# Changing a minibinder at the surface of a DUF6883 domain

The surface covered by this binder spans several strands of a DUF6883 domain-containing protein from Cyanophyceae, along with neighbouring helices and loops. It is rich in arginine and lysine, with aromatic and other nonpolar side chains among them. Every structure and binding outcome here came from computer prediction, not measurement.

Target sequence: MKLPNFQNAFIDIQKLRDYSLNQNHSRGKHKARLFAAILDLQSADADILEEIIRNAINQEEAILGMQDQYGQRYTVDFEITRNQNTAPVRTTWIIRPDEDFPRLTSCFIVRKR

Starting binder, a helical protein of 72 residues: MEEEYLEAFEKLSNKEKKKVLEAILEIEATDTASPEYKEFLKKVFGSEDNAMDFFEYFFDYLPEEYKKLLKQ

Backbone model:
């Protein structure tokens, strides 16, 4: 199944720029460093990453996650290839109880154990 | 290393495990958490960043028993 209502998905581009791709963010810097080092995606590239994610949720299947007080969660995994480097990326999503569209909650490169 | 975070989590009581998972899910959903949750994550993992790394890379490998701690 695809992410429900993916065409109306909410992606907070400010969060992509200031958290997911921000190498100086206190909580997210390790994730941002991987995006920069492997895929050459930095804070200035937040719009590029958003476009990649929107294309991915249109084409890839979602995995149903847990439901909690914040809503129903989903995961969409896909690969990004840039400059001959390929990395697996996980995006996580939530549909809040009073809404019918998914919100991007997290975006990171999946590291192998 | 990320395995250190899994070891720290496994040492916790079930009550503490639930608190860790609740705090992380709140941060993921809302971008913040209560000061009590933030301080607890720092105590267990050294930083909130380490706690988020633990959750994002190891959550799928947690026994379902631990994920059930989050059920209503």
């Amino acid at each position: 199944m695809k992410l429900p209502n993916f065409q109306n998905a909410f992606i907070d581009i400010q969060k992509l720029r200031d958290y997911s791709l921000n190498q100086n963010h206190s909580r997210g810097k390790h994730k941002a460093r991987l995006f920069a080092a492997i895929l050459d995606l930095q804070s200035a590239d937040a719009d590029i990453l958003e476009e990649i994610i929107r294309n991915a949720i249109n084409q890839e299947e979602a995995i149903l996650g847990m439901q909690d007080q914040y809503g129903q969660r989903y995961t969409v995994d896909f690969e990004i290839t840039r400059n001959q480097n390929t990395a697996p990326v996980r995006t996580t999503w939530i549909i809040r109880p009073d809404e019918d569209f998914p919100r991007l909650t997290s975006c990171f490169i999946v590291r192998k154990r | 290393m990320e395995e250190e975070y899994l070891e720290a989590f496994e040492k916790l009581s079930n009550k503490e495990k639930k608190k860790v998972l609740e705090a992380i899910l709140e941060i993921e959903a809302t971008d913040t958490a209560s000061p009590e949750y933030k301080e607890f994550l720092k105590k267990v993992f050294g930083s909130e960043d380490n706690a988020m790394d633990f959750f994002e890379y190891f959550f799928d490998y947690l026994p379902e028993e631990y994920k059930k701690l989050l059920k209503q």

A script made each mutant from the running best, which began as this starting design. Changes were always to the binder.

## 1. Position 49

The mutant with lysine in place of Asp49 had a lower estimated affinity than the running best. On helix 4, Asp49 had rested against target Arg27 and hydrogen-bonded to His30. No reliable binding pose emerged for the lysine mutant, perhaps because this basic patch repelled it.

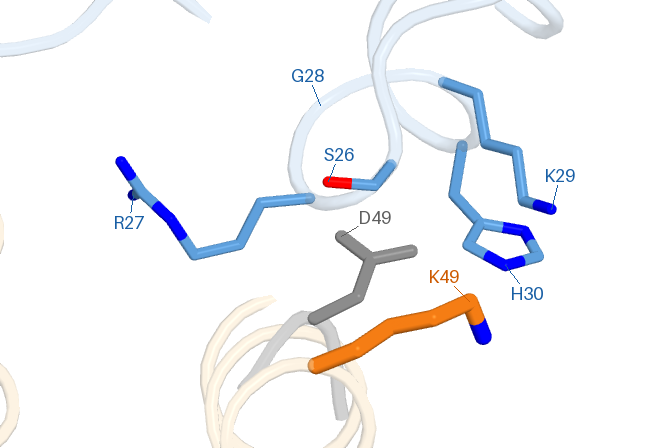
Lysine in place of Asp49 near target Arg27 and His30, with the old side chain gray, the new one orange and target residues blue. The close-ups each come from a single predicted structure, whose polar contacts are dashed; only those that persist from model to model count as bonds in the text.

## 2. Positions 28, 53 and 57

Introducing tryptophan in place of Glu28, asparagine in place of Asp53 and glutamine in place of Tyr57 gave looser predicted binding. Glu28, on helix 2, had bonded to target Arg73 and Thr92. On helix 4, Tyr57 had lain against target Phe108, Val110 and Arg111, while Asp53 only grazed the surface. The mutant's placement was too uncertain to assign blame.

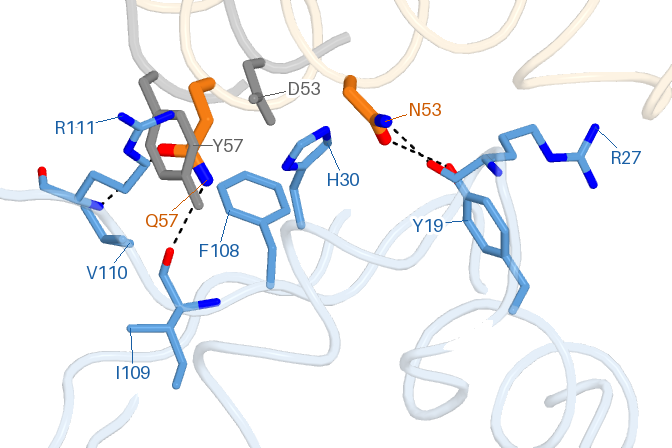
Glutamine in place of Tyr57 and asparagine in place of Asp53, near target His30, Phe108 and Arg111.

## 3. Positions 2 and 49

Carrying arginine in place of Glu2 and asparagine in place of Asp49, the binder was predicted to attach less firmly. Glu2, on helix 1, had formed a salt bridge with target Arg111. Both changes removed negative charge facing basic residues, a plausible cause, though no dependable pose was found.

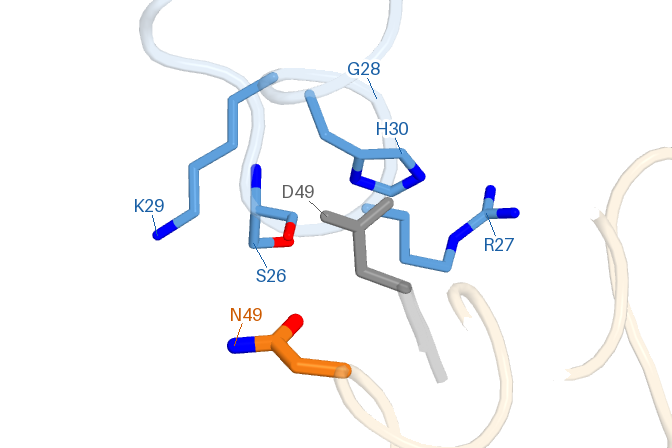
Asparagine in place of Asp49, near target Arg27 and His30.

## 4. Positions 48 and 56

Aspartate in place of Glu48 and glutamine in place of Glu56 left predicted binding about as potent, so the running best stayed. Position 48 had only brushed target Arg27. Gln56 traded a salt bridge to target Lys31 for a hydrogen bond and still met Phe108, suggesting that charge was dispensable here.

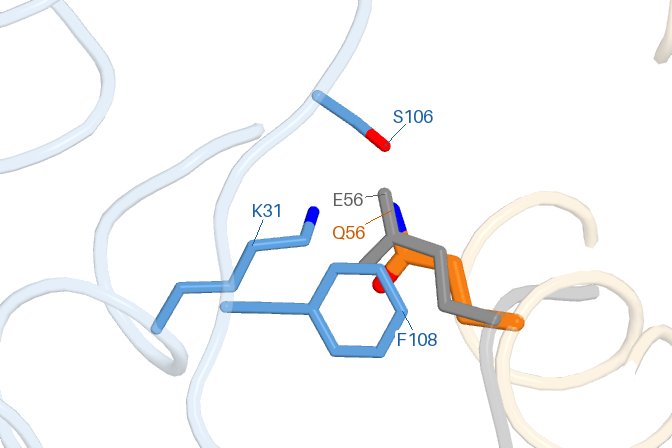
Glutamine in place of Glu56, with target Lys31, Ser106 and Phe108.

## 5. Positions 29 and 52

With leucine in place of Ala29 and phenylalanine in place of Met52, computed affinity turned out far lower. Ala29 had sat against target Tyr70, and Met52 against Arg27. Either bulkier replacement might have crowded the interface, but without a trustworthy pose this remained a guess.

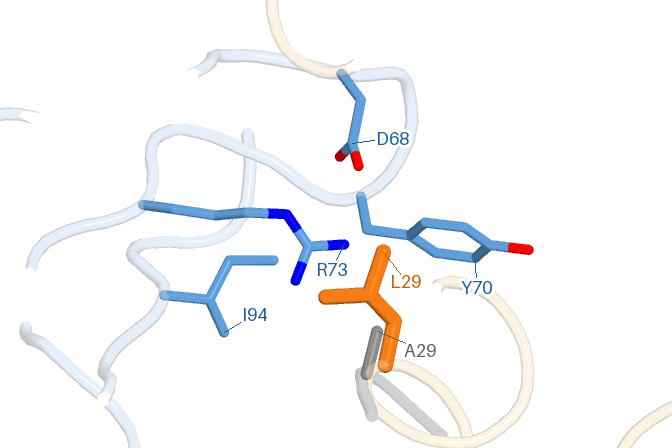
Leucine in place of Ala29 near target Tyr70, with the mutant superimposed on the earlier design's pose.

## 6. Position 59

The mutant with tyrosine in place of Phe59 had a higher estimated affinity and became the running best. This helix 4 position lost its contact with target Met66 and found no stable partner. Elsewhere, binder Glu3 paired with target Arg113, and binder Asp49 hydrogen-bonded to the backbone of target Gly28 and Lys29. The benefit may therefore have been indirect.

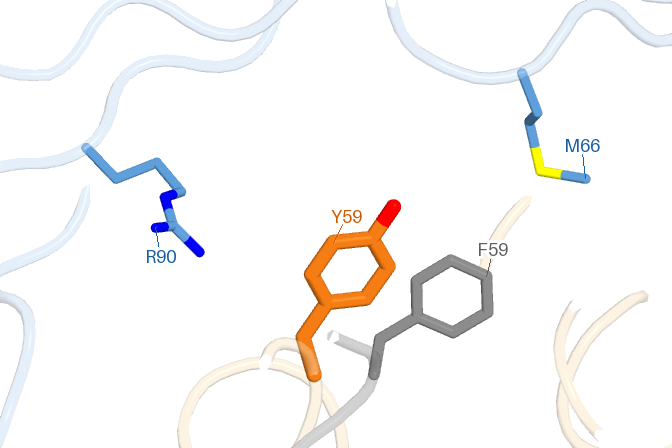
Tyrosine in place of Phe59, near target Met66 and Arg90.

## 7. Positions 3 and 56

Introducing valine in place of Glu3 and asparagine in place of Glu56 gave much looser predicted binding. Val3 lost the salt bridge to target Arg113. Asn56 still met target Phe108 but no longer bonded to His30 or Lys31. Since glutamine had been tolerated, its shorter reach may have mattered.

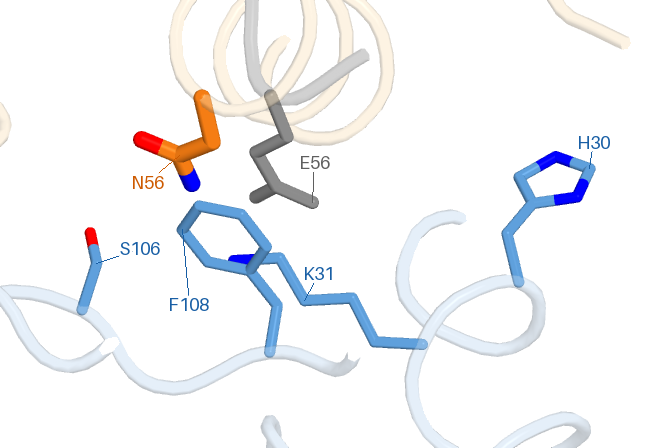
Asparagine in place of Glu56, with target His30, Lys31 and Phe108.

## 8. Positions 19 and 52

Carrying leucine in place of Lys19 and tyrosine in place of Met52, the binder was predicted to attach far less firmly. Position 19 had no lasting target contact either way. Tyr52 still leaned on target Arg27, but binder Asp49 lost its bonds to the target's Gly28 and Lys29 backbone. A rigid ring may have fitted less well than flexible methionine.

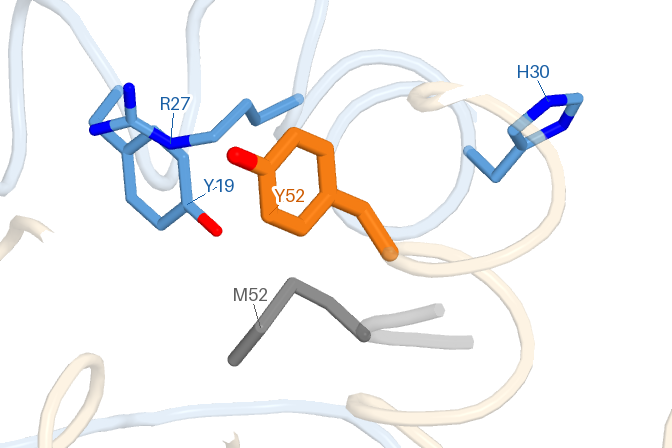
Tyrosine in place of Met52, with target Tyr19, Arg27 and His30.

## 9. Positions 25 and 61

Asparagine in place of Leu25 and phenylalanine in place of Tyr61 rendered predicted binding less potent. Polar Asn25 still touched target Arg73 but gave up leucine's backbone hydrogen bond to it and its nonpolar contact with Met66. Phe61 lost touch with target Arg113, and binder Asp49 shed bonds to the target backbone.

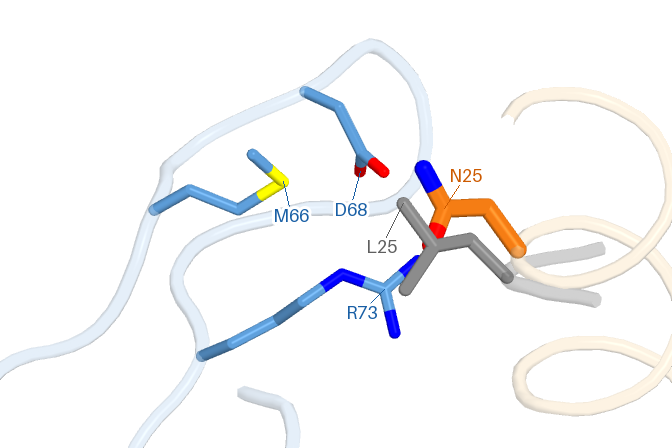
Asparagine in place of Leu25, with target Met66, Asp68 and Arg73.

## 10. Positions 7, 30 and 63

With lysine in place of Glu7, asparagine in place of Thr30 and threonine in place of Pro63, computed affinity turned out higher, and all were kept. Lys7 made no stable target contact, and Asn30 eased away from target Tyr70. Thr63 newly met target Met66, while binder Tyr59 settled against target Thr75, Arg90 and Thr92. Removing proline may have let helix 4 sit better, though no mutant isolated this.

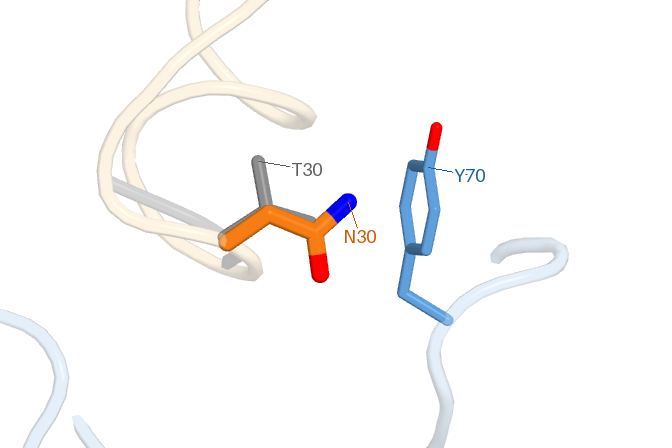
Asparagine in place of Thr30, beside target Tyr70.

## 11. Positions 1 and 4

The mutant with serine in place of Met1 and lysine in place of Glu4 had a higher estimated affinity and became the running best. Neither N-terminal position held a target contact before or after, so contacts did not explain the gain.

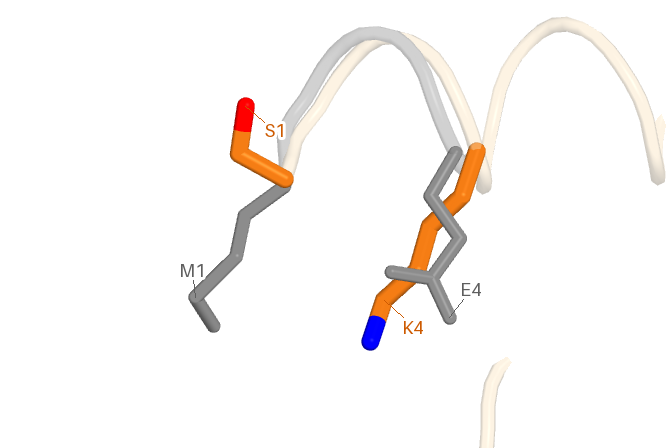
Serine in place of Met1 and lysine in place of Glu4, with no target residue near enough to draw.

## 12. Positions 53 and 57

Introducing glutamine in place of Asp53 and phenylalanine in place of Tyr57 gave tighter predicted binding, and both were carried forward. Gln53 stayed against target His30 but gave up a salt bridge to Arg111. Phe57 added target Lys112 to its contacts with Arg111 and Arg113, plausibly because a ring suits their long carbon chains. Binder Phe55 also reached target Met66.

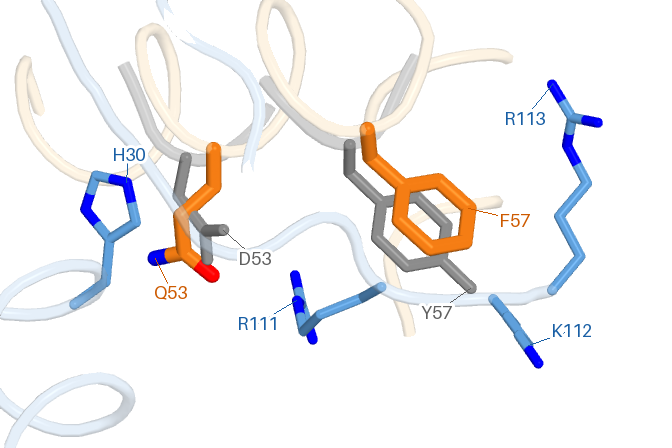
Phenylalanine in place of Tyr57 and glutamine in place of Asp53, with target His30, Arg111, Lys112 and Arg113.

## 13. Positions 25 and 53

Carrying arginine in place of Leu25 and aspartate in place of Gln53, the binder was predicted to attach far less firmly. Arg25 gained a salt bridge to target Asp68, but lost Met66 and brought positive charge close to Arg73. Asp53 still touched target His30 and had served in earlier designs, making arginine the likelier cause.

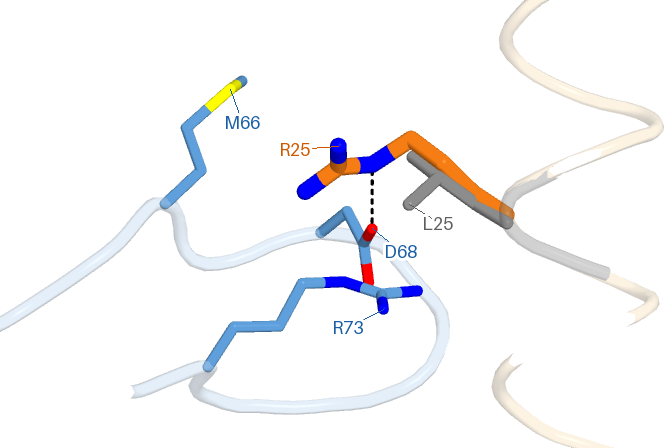
Arginine in place of Leu25, with target Met66, Asp68 and Arg73.

## 14. Positions 2, 27 and 49

Lysine in place of Glu2, glutamate in place of Ile27 and glutamate in place of Asp49 rendered predicted binding much less potent. Glu27 and Glu49 gained salt bridges to target Arg27 and Lys29, respectively. However, Lys2 lost target Arg111, and Glu49 lacked aspartate's hydrogen bond to the target's His30 side chain. The new charge pairs apparently did not compensate.

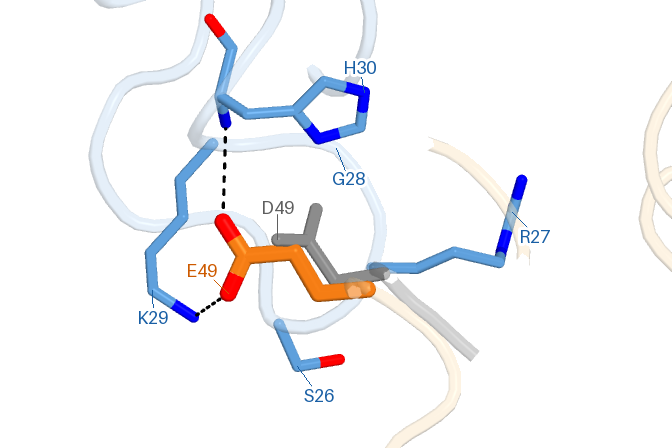
Glutamate in place of Asp49, beside the target stretch from Ser26 to His30.

## 15. Positions 28, 49 and 57

With glutamine in place of Glu28, glutamate in place of Asp49 and leucine in place of Phe57, computed affinity turned out far lower. Gln28 lost hydrogen bonds to target Thr92 and Ser106. Glu49 retained only target Arg27, and Leu57 only Arg111. Each change looked conservative, yet each position lost contacts.

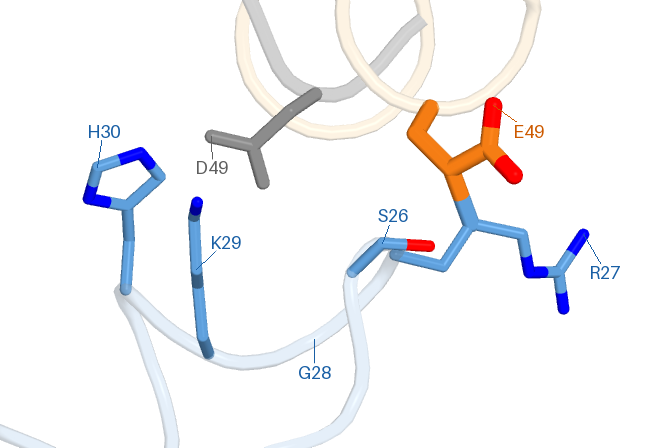
Glutamate in place of Asp49, near target Arg27, Lys29 and His30.

## 16. Positions 55 and 62

The mutant with valine in place of Phe55 and isoleucine in place of Leu62 had a lower estimated affinity. Phe55 had rested on target Met66 and Leu62 had grazed it, but neither replacement stayed in contact. Valine was probably too short, and both branched side chains tend to suit helices less well.

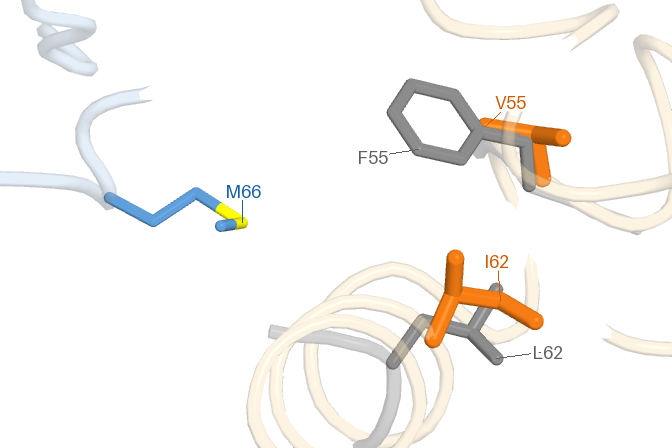
Valine in place of Phe55 and isoleucine in place of Leu62, near target Met66.

## 17. Position 53

Introducing threonine in place of Gln53 left predicted binding about steady, and glutamine was retained. Threonine kept the contact with target His30 and added a hydrogen bond, which evidently brought little net benefit.

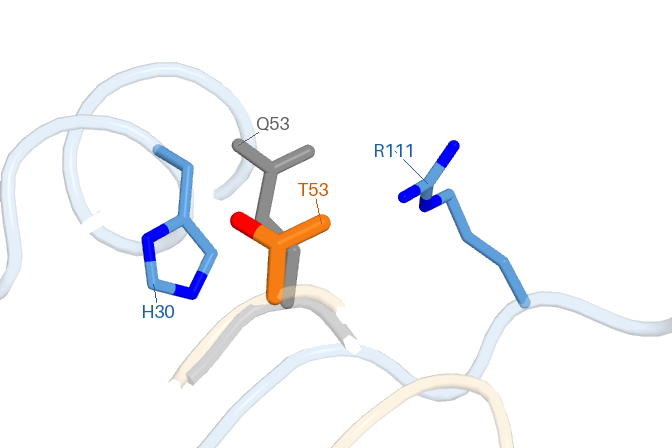
Threonine in place of Gln53, with target His30 and Arg111.

## 18. Position 31

Carrying glutamate in place of Asp31, the binder was predicted to attach less firmly. This loop residue kept its salt bridge to target Lys15 and its backbone hydrogen bond to Arg27. The longer side chain, however, approached target Asp12, suggesting repulsion between the acids.

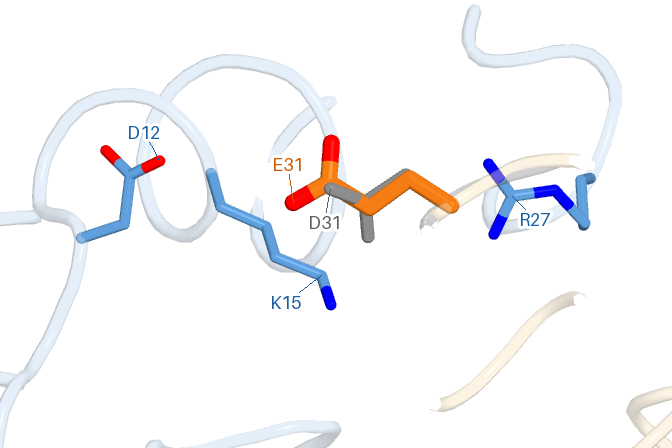
Glutamate in place of Asp31, with target Asp12, Lys15 and Arg27.

## 19. Positions 29, 56 and 60

Valine in place of Ala29, tyrosine in place of Glu56 and tyrosine in place of Asp60 rendered predicted binding much less potent. Val29 still touched target Tyr70, but binder Glu26 lost its hydrogen bond to that residue. The tyrosines hydrogen-bonded to target Ser106, Thr75 and Asp77, while giving up salt bridges to Lys31 and Arg90. The added bulk may have disturbed the fit.

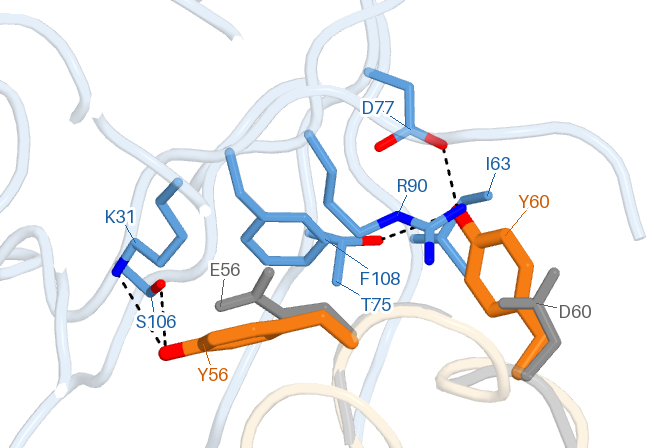
Tyrosine in place of both Glu56 and Asp60, with target Lys31, Thr75, Asp77, Arg90 and Ser106.

## The overall best

Mutant 12 was the best design, with a confidently modelled interface and far better predicted binding than the start. It carried Ser1, Lys4, Lys7, Asn30, Gln53, Phe57, Tyr59 and Thr63.

Final sequence: SEEKYLKAFEKLSNKEKKKVLEAILEIEANDTASPEYKEFLKKVFGSEDNAMQFFEFFYDYLTEEYKKLLKQ

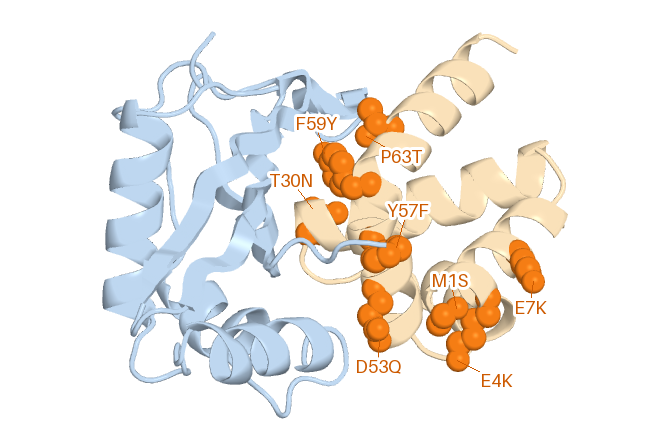
The whole final complex, with the target pale blue, the binder pale orange and side chains that differ from the start as orange spheres.

## What this target wants

The predictions favored precisely sized acids on the binder: Asp49 at target His30, and Asp31 reaching target Lys15 while clearing Asp12. Evidence elsewhere was less direct, because most changes came in groups. It supported binder Glu2, Glu28 and Asp60, facing target Arg111, Thr92 and Arg90, respectively, and a long polar side chain at 56 for target Lys31. Position 53 accepted glutamine or threonine.

For packing, the predictions favored binder Leu25, Phe55 and Thr63 around target Met66, small Ala29 against target Tyr70, and flexible Met52 against target Arg27. They also favored binder Phe57 along the target's basic tail and Tyr59 over its strands.

They argued against positive charge at binder positions 2, 25 and 49, longer acids at 31 and 49, and extra bulk at 29 and 52. A new salt bridge or hydrogen bond was not in itself enough to improve predicted binding.